Student: What is the target?

Tutor: It is an NTR domain-containing protein from the mussel Mytilus, possibly just one domain of it. The binder is a 75-residue minibinder.

Student: The target sequence is: MFILFREEAFCRAAFVIRGIVKNSRTLASSWVEFDVEVKDNFKNKVNNMIKVRSPKNSCGVRLTTGSEYLITGEVRSDSLYGRFYYTRLCVWVQILWQNISKDTQTALKTGTFTTC

The starting binder is: DEVYDIIIIVIMIMQEKAYELLKKKKQGLSSKEARREFKKFVKKLKKLLKKKGLLSKEVEDPIDETTEYILDLLN

Predicted structure:
Amino acid sequence: MFILFREEAFCRAAFVIRGIVKNSRTLASSWVEFDVEVKDNFKNKVNNMIKVRSPKNSCGVRLTTGSEYLITGEVRSDSLYGRFYYTRLCVWVQILWQNISKDTQTALKTGTFTTC
Amino acid sequence: DEVYDIIIIVIMIMQEKAYELLKKKKQGLSSKEARREFKKFVKKLKKLLKKKGLLSKEVEDPIDETTEYILDLLN
């Protein structure tokens, strides 16, 4: 479960955050978009409130409003939608923060995953 | 949401196997052998899921997409 928080998962991600899901919506039949309040930012600067998109397909994520997650993902660009934060189940991490070991939480907060 | 829970568990099992193989690569296992072992593992996993009646298209599609990403990771 927590194995993907290790060096490889951290290094592949464009962003790694601890965030609370505040809201979600369907966006143009293709996407689900989540409003995420960023509690910790472990890689690359992001705003305190960001929008994260996930595809509406078999690798789409289902995040519970009010719950707190470790979220990793990438930045994508689209000619119609511009630049946006993107995550999906098959590649990136979306795990309830409470399900992450204390050792892993500490490693994230202290920057132990800086080697790539 | 039983299907989603199955997908989560299956993807975590695949990721654990991937990290096992990455560790073996650091110890000398070739990329070719690591990819071969992972494909074999996925075939075995699919067989088990099929026996349990759990290998629907909704479950198999994310397995296949995850397999492609992990095979790239094992290069």

Where do they meet?

Tutor: The site includes two target loops, Ser58 to Arg62 and Arg88 to Trp92, plus a stretch near the N-terminus with Glu8 and Arg12. The binder faces it with helices 1 and 3. All structures and binding effects here are computed, with no experiment behind them.

Student: Each variant is compared with the incumbent, the best design so far. What does the binder substitution pair Ile8→Arg/Glu65→Asp do?

Tutor: Predicted affinity is about the same, so the starting design stays. Arg8 in helix 1 lies against the target's Leu89, as isoleucine does, perhaps using its long hydrocarbon stem. Asp65 in helix 3, though shorter than glutamate, keeps the salt bridge to the target's Arg88 and the contacts with Cys59 and Cys90.

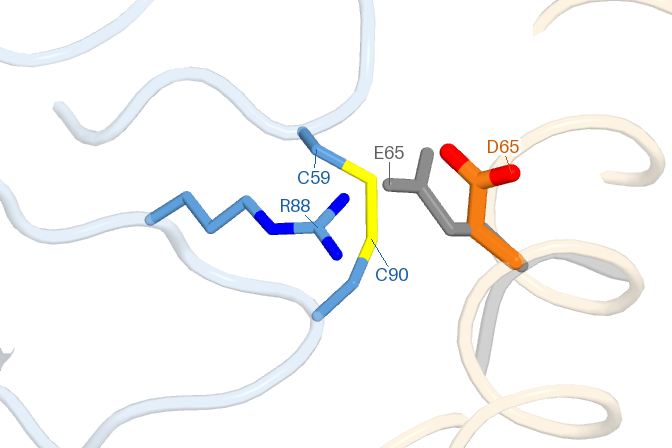
Glu65→Asp beside the target's Cys59, Arg88 and Cys90, with the old side chain gray, the new one orange and target residues blue. Here and below, any dashes link polar atoms that lie close in one sampled model; the text follows the consensus of the predictions, so the two can differ.

Student: What about Leu22→Thr?

Tutor: It leaves predicted affinity essentially unchanged. Neither side chain at this helix 1 position makes steady contact with the target. The binder's Tyr19 loses touch with the target's Glu8, at no evident cost.

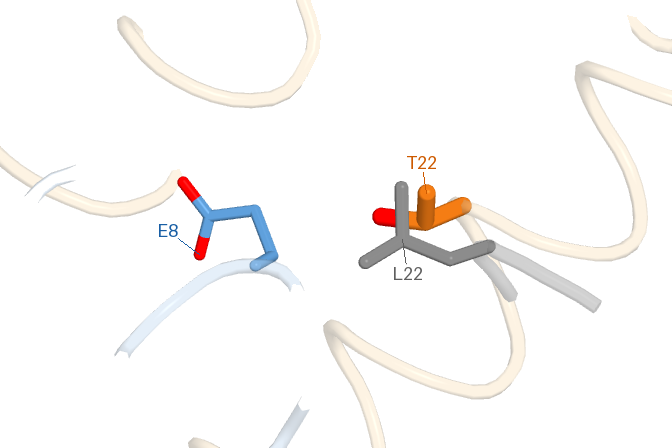
Leu22→Thr, shown with the target's Glu8.

Student: And Thr66→Phe, in helix 3?

Tutor: Predicted affinity decreases. Threonine just grazes the target's Cys90, and with phenylalanine the binder cannot be placed reliably. There may be too little room for a ring so near that loop.

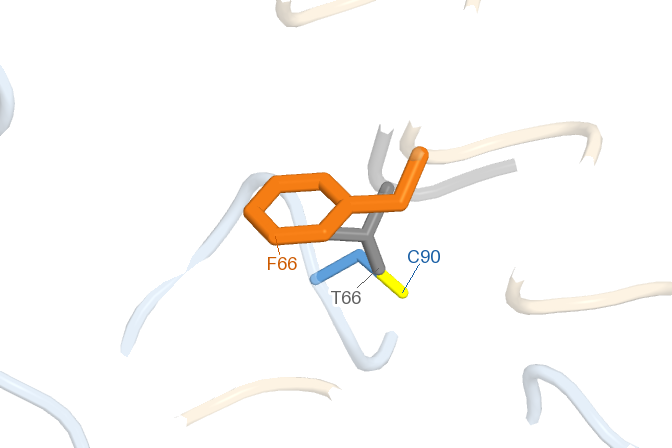
Thr66→Phe beside the target's Cys90.

Student: How does Leu73→Met fare?

Tutor: There is no real change in predicted affinity. Near the end of helix 3, both hydrophobic side chains only brush the target's Arg12. The binder's Asp72 gains a salt bridge to that arginine, without apparent benefit.

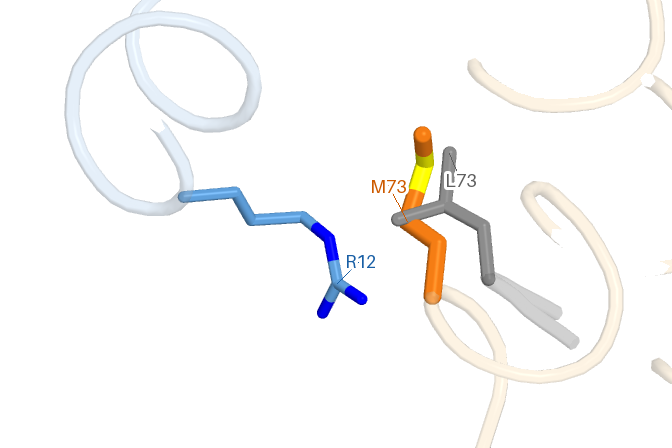
Leu73→Met near the target's Arg12.

Student: What happens with Tyr4→Trp?

Tutor: Predicted affinity decreases. Tyr4, early in helix 1, rests against the target's Arg62 and Leu89 and hydrogen-bonds to the Arg62 backbone. Tryptophan gives no trustworthy pose. It is still aromatic, but its larger ring and differently placed donor may not reproduce that fit.

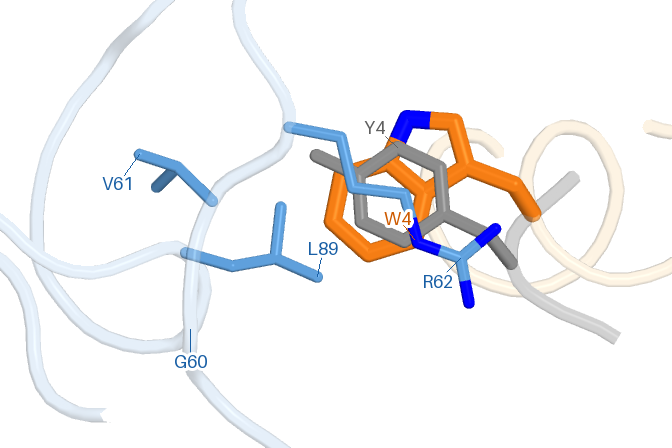
Tyr4→Trp with the target's Gly60, Val61, Arg62 and Leu89.

Student: And Tyr69→Lys?

Tutor: This substitution decreases predicted affinity and leaves the binding arrangement uncertain. Tyr69 in helix 3 covers the target's Val91. Lysine lacks that broad ring face, and its positive charge may be unwelcome near the target's Arg12 and Arg88.

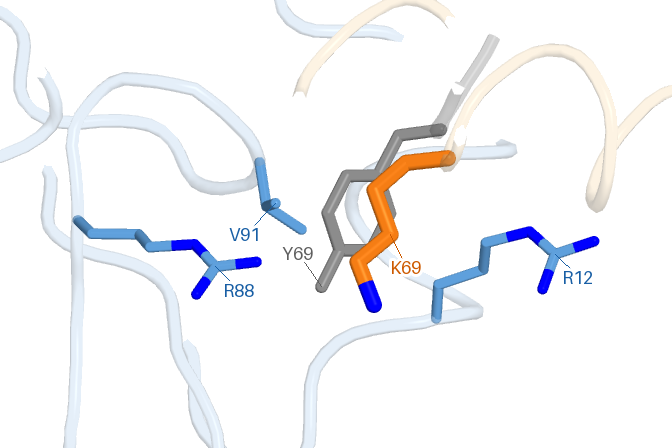
Tyr69→Lys with the target's Arg12, Arg88 and Val91.

Student: What does Tyr4→Leu give?

Tutor: A decrease in predicted affinity, with no dependable placement. Leucine could in principle meet the target's Leu89, but it cannot make tyrosine's hydrogen bond to the Arg62 backbone. Hydrophobicity alone seems insufficient here.

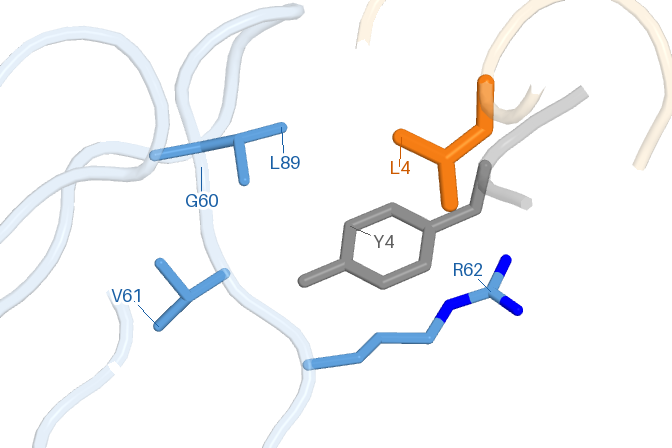
Tyr4→Leu with the target's Gly60, Val61, Arg62 and Leu89.

Student: And Tyr4→Glu?

Tutor: Again predicted affinity decreases, and the pose is unresolved. An acid might pair with the target's Arg62, but it gives up the ring lying against that residue and Leu89. The three replacements suggest that tyrosine's shape and hydroxyl matter together.

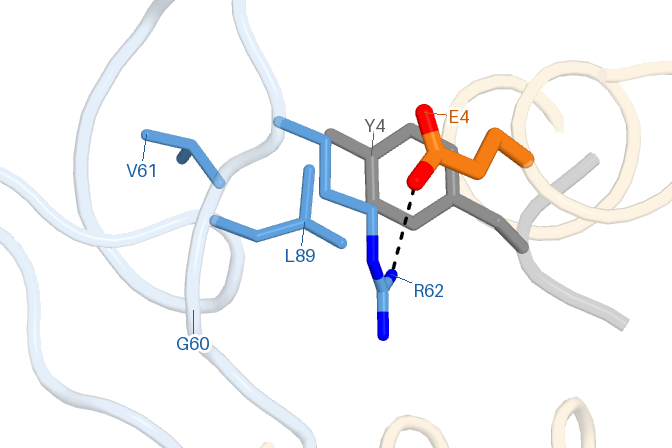
Tyr4→Glu with the target's Gly60, Val61, Arg62 and Leu89.

Student: How about Leu73→Ala?

Tutor: Predicted affinity holds about level. The faint contact with the target's Arg12 disappears, while the binder's Asp72 forms a salt bridge to it and the binder's Glu58 makes a backbone hydrogen bond to the target's Ser58. Leucine's bulk looks dispensable, and the new contacts bring no net gain.

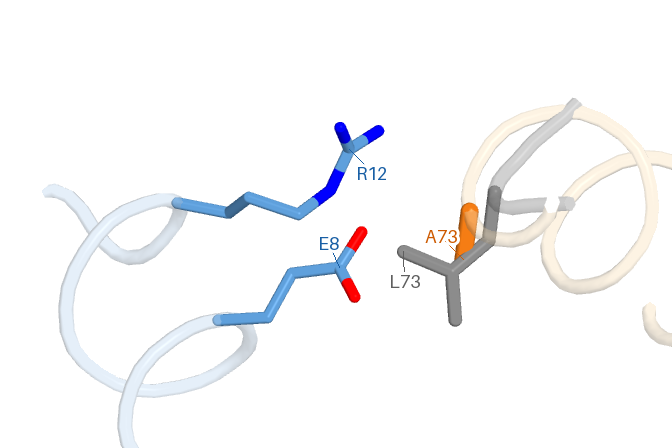
Leu73→Ala with the target's Glu8 and Arg12.

Student: What follows from Lys26→Arg?

Tutor: Predicted affinity hardly moves. Lys26 in helix 1 has no steady target partner, whereas arginine forms a salt bridge with the target's Glu8. The binder's Glu65 also settles against the target's Arg88. A salt bridge at the rim may add little because water competes for both charges.

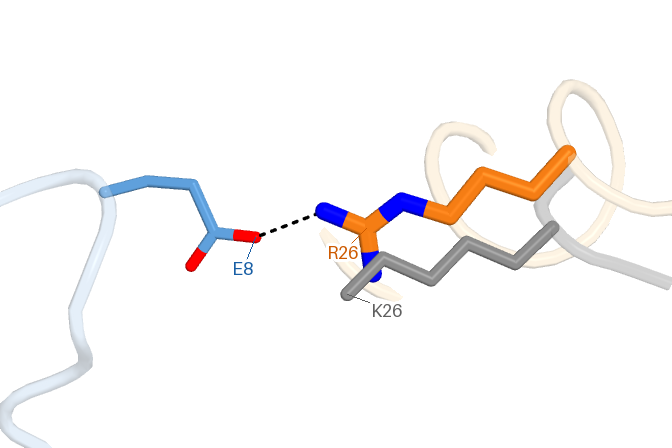
Lys26→Arg with the target's Glu8.

Student: And Gln15→Leu?

Tutor: Predicted affinity decreases. In the incumbent, this helix 1 glutamine makes no lasting target contact, yet with leucine the complex is no longer modelled with confidence. The contacts don't explain the loss.

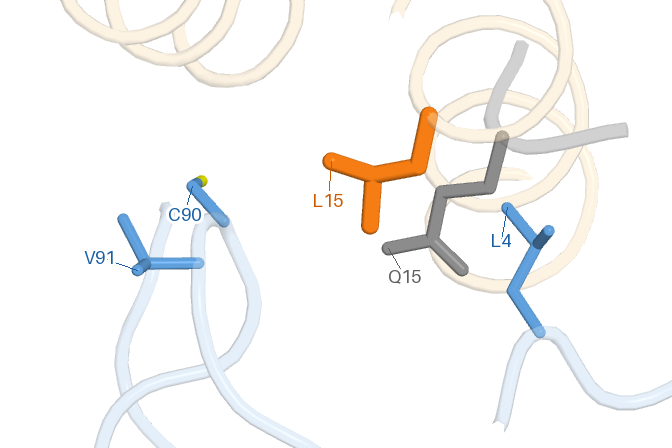
Gln15→Leu with the target's Leu4, Cys90 and Val91.

Student: What does Lys39→Arg do?

Tutor: It makes little difference to predicted affinity. This position is in helix 2, away from the target, and the swap keeps the positive charge without creating a contact.

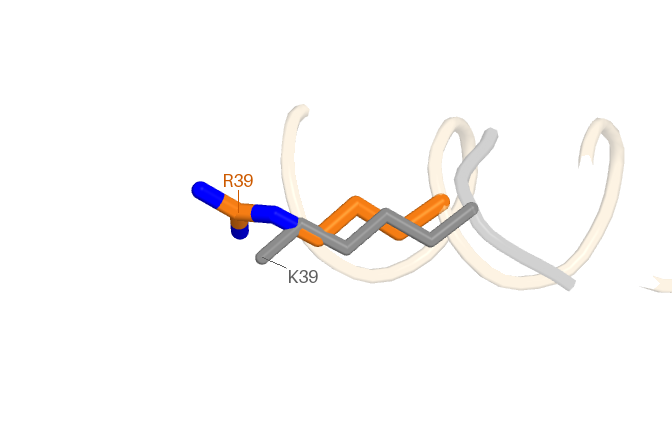
Lys39→Arg, with no target residue close enough to be drawn.

Student: And Ile8→Asp?

Tutor: Predicted affinity decreases sharply, and no reliable pose emerges. Isoleucine lies against the target's Leu89, as arginine does in the earlier double variant. Both offer a hydrocarbon surface, whereas short aspartate would probably press its charge against the leucine. It is also a poor helix former.

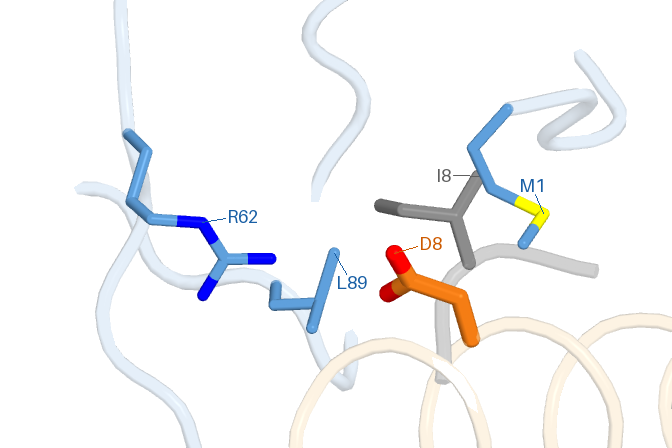
Ile8→Asp with the target's Met1, Arg62 and Leu89.

Student: How does Lys26→Met compare?

Tutor: Predicted affinity stays roughly where it is. Like lysine, methionine has no steady target contact, and the binder's Tyr19 slips away from the target's Glu8. With lysine, arginine and methionine all comparable, charge seems unimportant here.

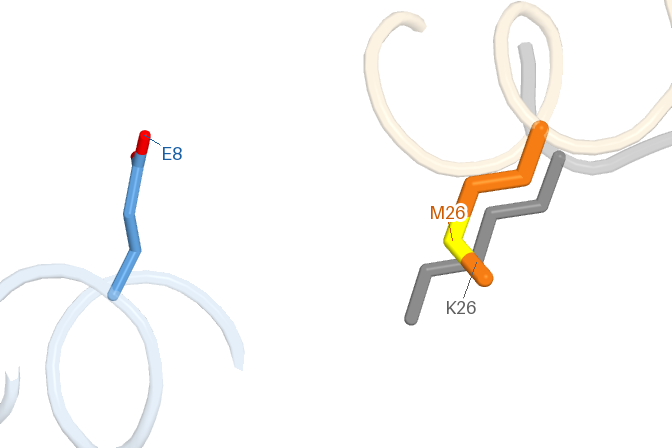
Lys26→Met with the target's Glu8.

Student: What about Tyr4→Glu/Leu73→Glu?

Tutor: The decrease in predicted affinity is large, and the binder's placement is uncertain. Tyrosine's hold on the target's Arg62 and Leu89 is removed, along with leucine's light touch on Arg12. Tyr4→Glu alone costs less, so Glu73 appears to add to the damage, although it is not tested by itself.

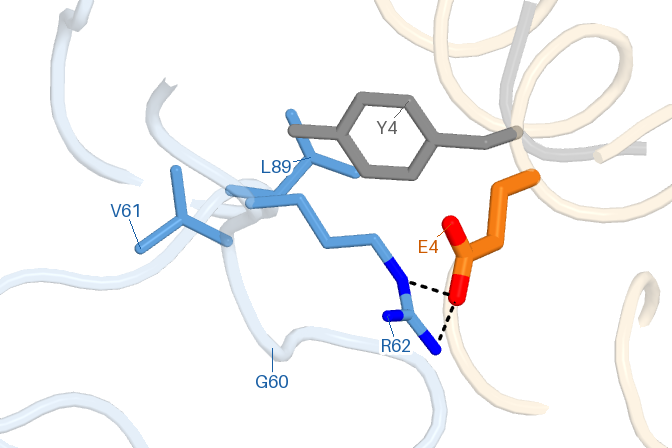
Tyr4→Glu with the target's Gly60, Val61, Arg62 and Leu89.

Student: And Thr66→Ser?

Tutor: Predicted affinity increases, and this variant becomes the incumbent. Where threonine only skims the target's Cys90, serine sits against it and hydrogen-bonds to its backbone. Dropping the methyl group probably lets the hydroxyl approach, which fits phenylalanine's poor showing.

Other binder residues also gain contacts. Pro62 meets the target's Cys59, Tyr19 hydrogen-bonds to the backbone of the target's Leu4, and Glu58 makes a backbone hydrogen bond to the target's Ser58.

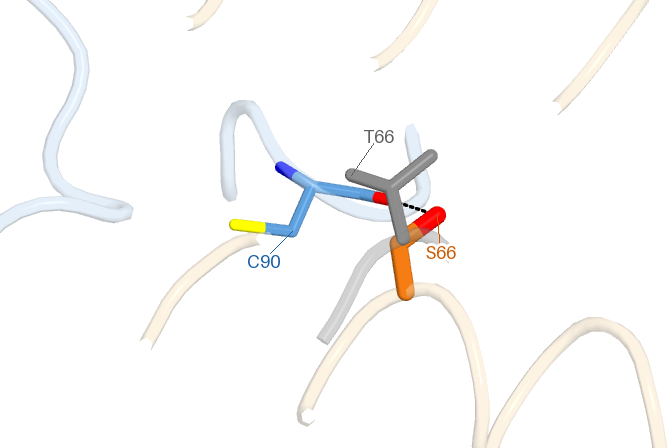
Thr66→Ser beside the target's Cys90.

Student: With Ser66 in place, what does Ile7→Lys/Ile11→Val do?

Tutor: The pair increases predicted affinity and is carried forward. In the Ser66 design, Ile7 in helix 1 only grazes the target's Ser58 and Leu89. Lysine lies along Leu89 and hydrogen-bonds to the Ser58 backbone, a job suited to its long stem and amino tip. Val11 keeps isoleucine's contacts with the target's Leu89 and Cys90.

Elsewhere, the binder's Tyr4, Ile9 and Met12 reach the target's Val61, Met1 and Ile3, respectively. The binder's Tyr19 loses its contacts with Leu4, and its Glu58 loses the hydrogen bond to Ser58. Since the substitutions come together, neither can take the credit alone.

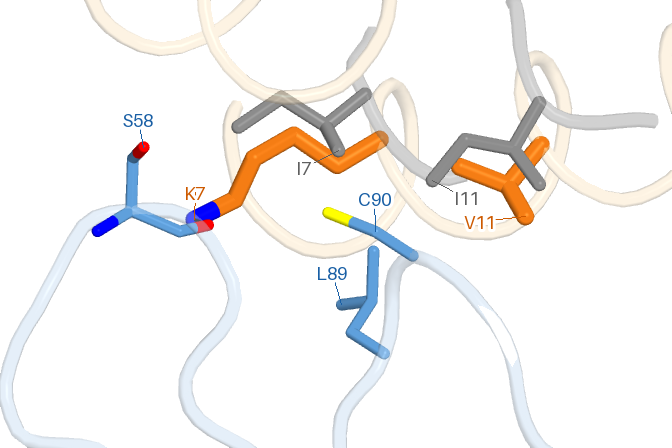
Ile7→Lys/Ile11→Val with the target's Ser58, Leu89 and Cys90.

Student: And Gln15→Phe on that incumbent?

Tutor: Predicted affinity increases greatly, making this the new incumbent. By now Gln15 hydrogen-bonds to the target's Arg12 and the backbone of Val91. Phenylalanine trades those bonds for close packing against both residues. The gain comes even though the binder's Ile9 loses contact with the target's Met1, and its Val11 with Leu89.

A flat ring can cover valine and lie against arginine, which may explain why it helps where leucine hurts. But leucine is tested in the starting design, so the other substitutions could also account for the difference.

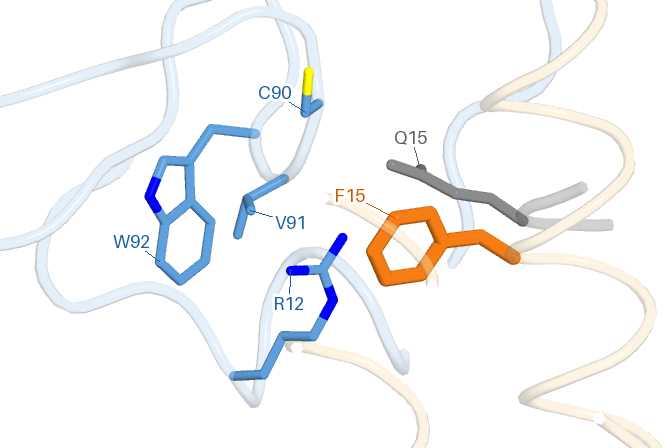
Gln15→Phe with the target's Arg12, Cys90, Val91 and Trp92.

Student: Which design is best overall?

Tutor: This last one, carrying Ile7→Lys/Ile11→Val/Gln15→Phe/Thr66→Ser. Its predicted affinity is far above the starting design's, and its interface is modelled with confidence.

Its sequence is: DEVYDIKIIVVMIMFEKAYELLKKKKQGLSSKEARREFKKFVKKLKKLLKKKGLLSKEVEDPIDESTEYILDLLN

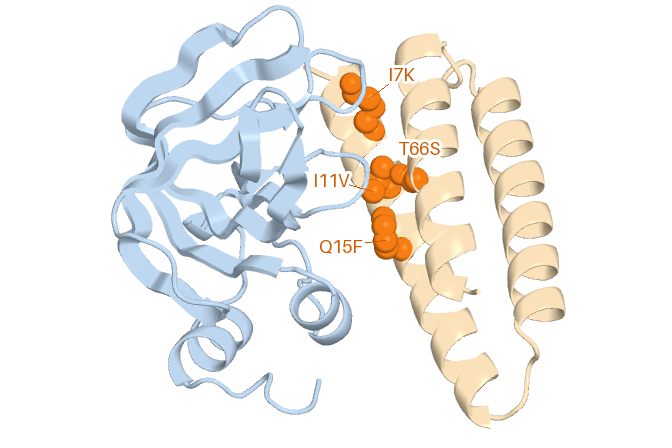
The whole final complex, with the target pale blue, the binder pale orange and the side chains that differ from the start as orange spheres.

Student: So what does this target want from a binder?

Tutor: The predictions favor covering the target's Leu89, Cys90 and Val91 while hydrogen-bonding to the backbone of the two loops. In binder helix 1, that means tyrosine at 4 for Arg62 and Leu89, a hydrocarbon surface at 8 for Leu89, and phenylalanine at 15 for Arg12 and Val91. Lys7 and Val11 are favored as a pair, reaching the Ser58 backbone and Cys90.

In helix 3, they favor a small hydroxyl side chain at 66 for the Cys90 backbone, and tyrosine at 69, which covers Val91 and in the final model hydrogen-bonds to Arg12. An acid at 65 pairs with the target's Arg88. Around this core, the binder's Asp1 and Glu16 form salt bridges with the target's Arg62 and Arg6, its Pro62 rests on Ser58, Cys59 and Cys90, and its Tyr19 meets Arg6, Glu8 and Arg12, though none of these is tested by substitution.

The predictions argue against replacing Tyr4, especially alongside an acid at 73, and against aspartate at 8, leucine at 15, a bulky ring at 66 and lysine at 69. Binder positions 22, 26, 39 and 73 tolerate the single substitutions tried, but extra salt bridges at the rim bring no clear predicted gain.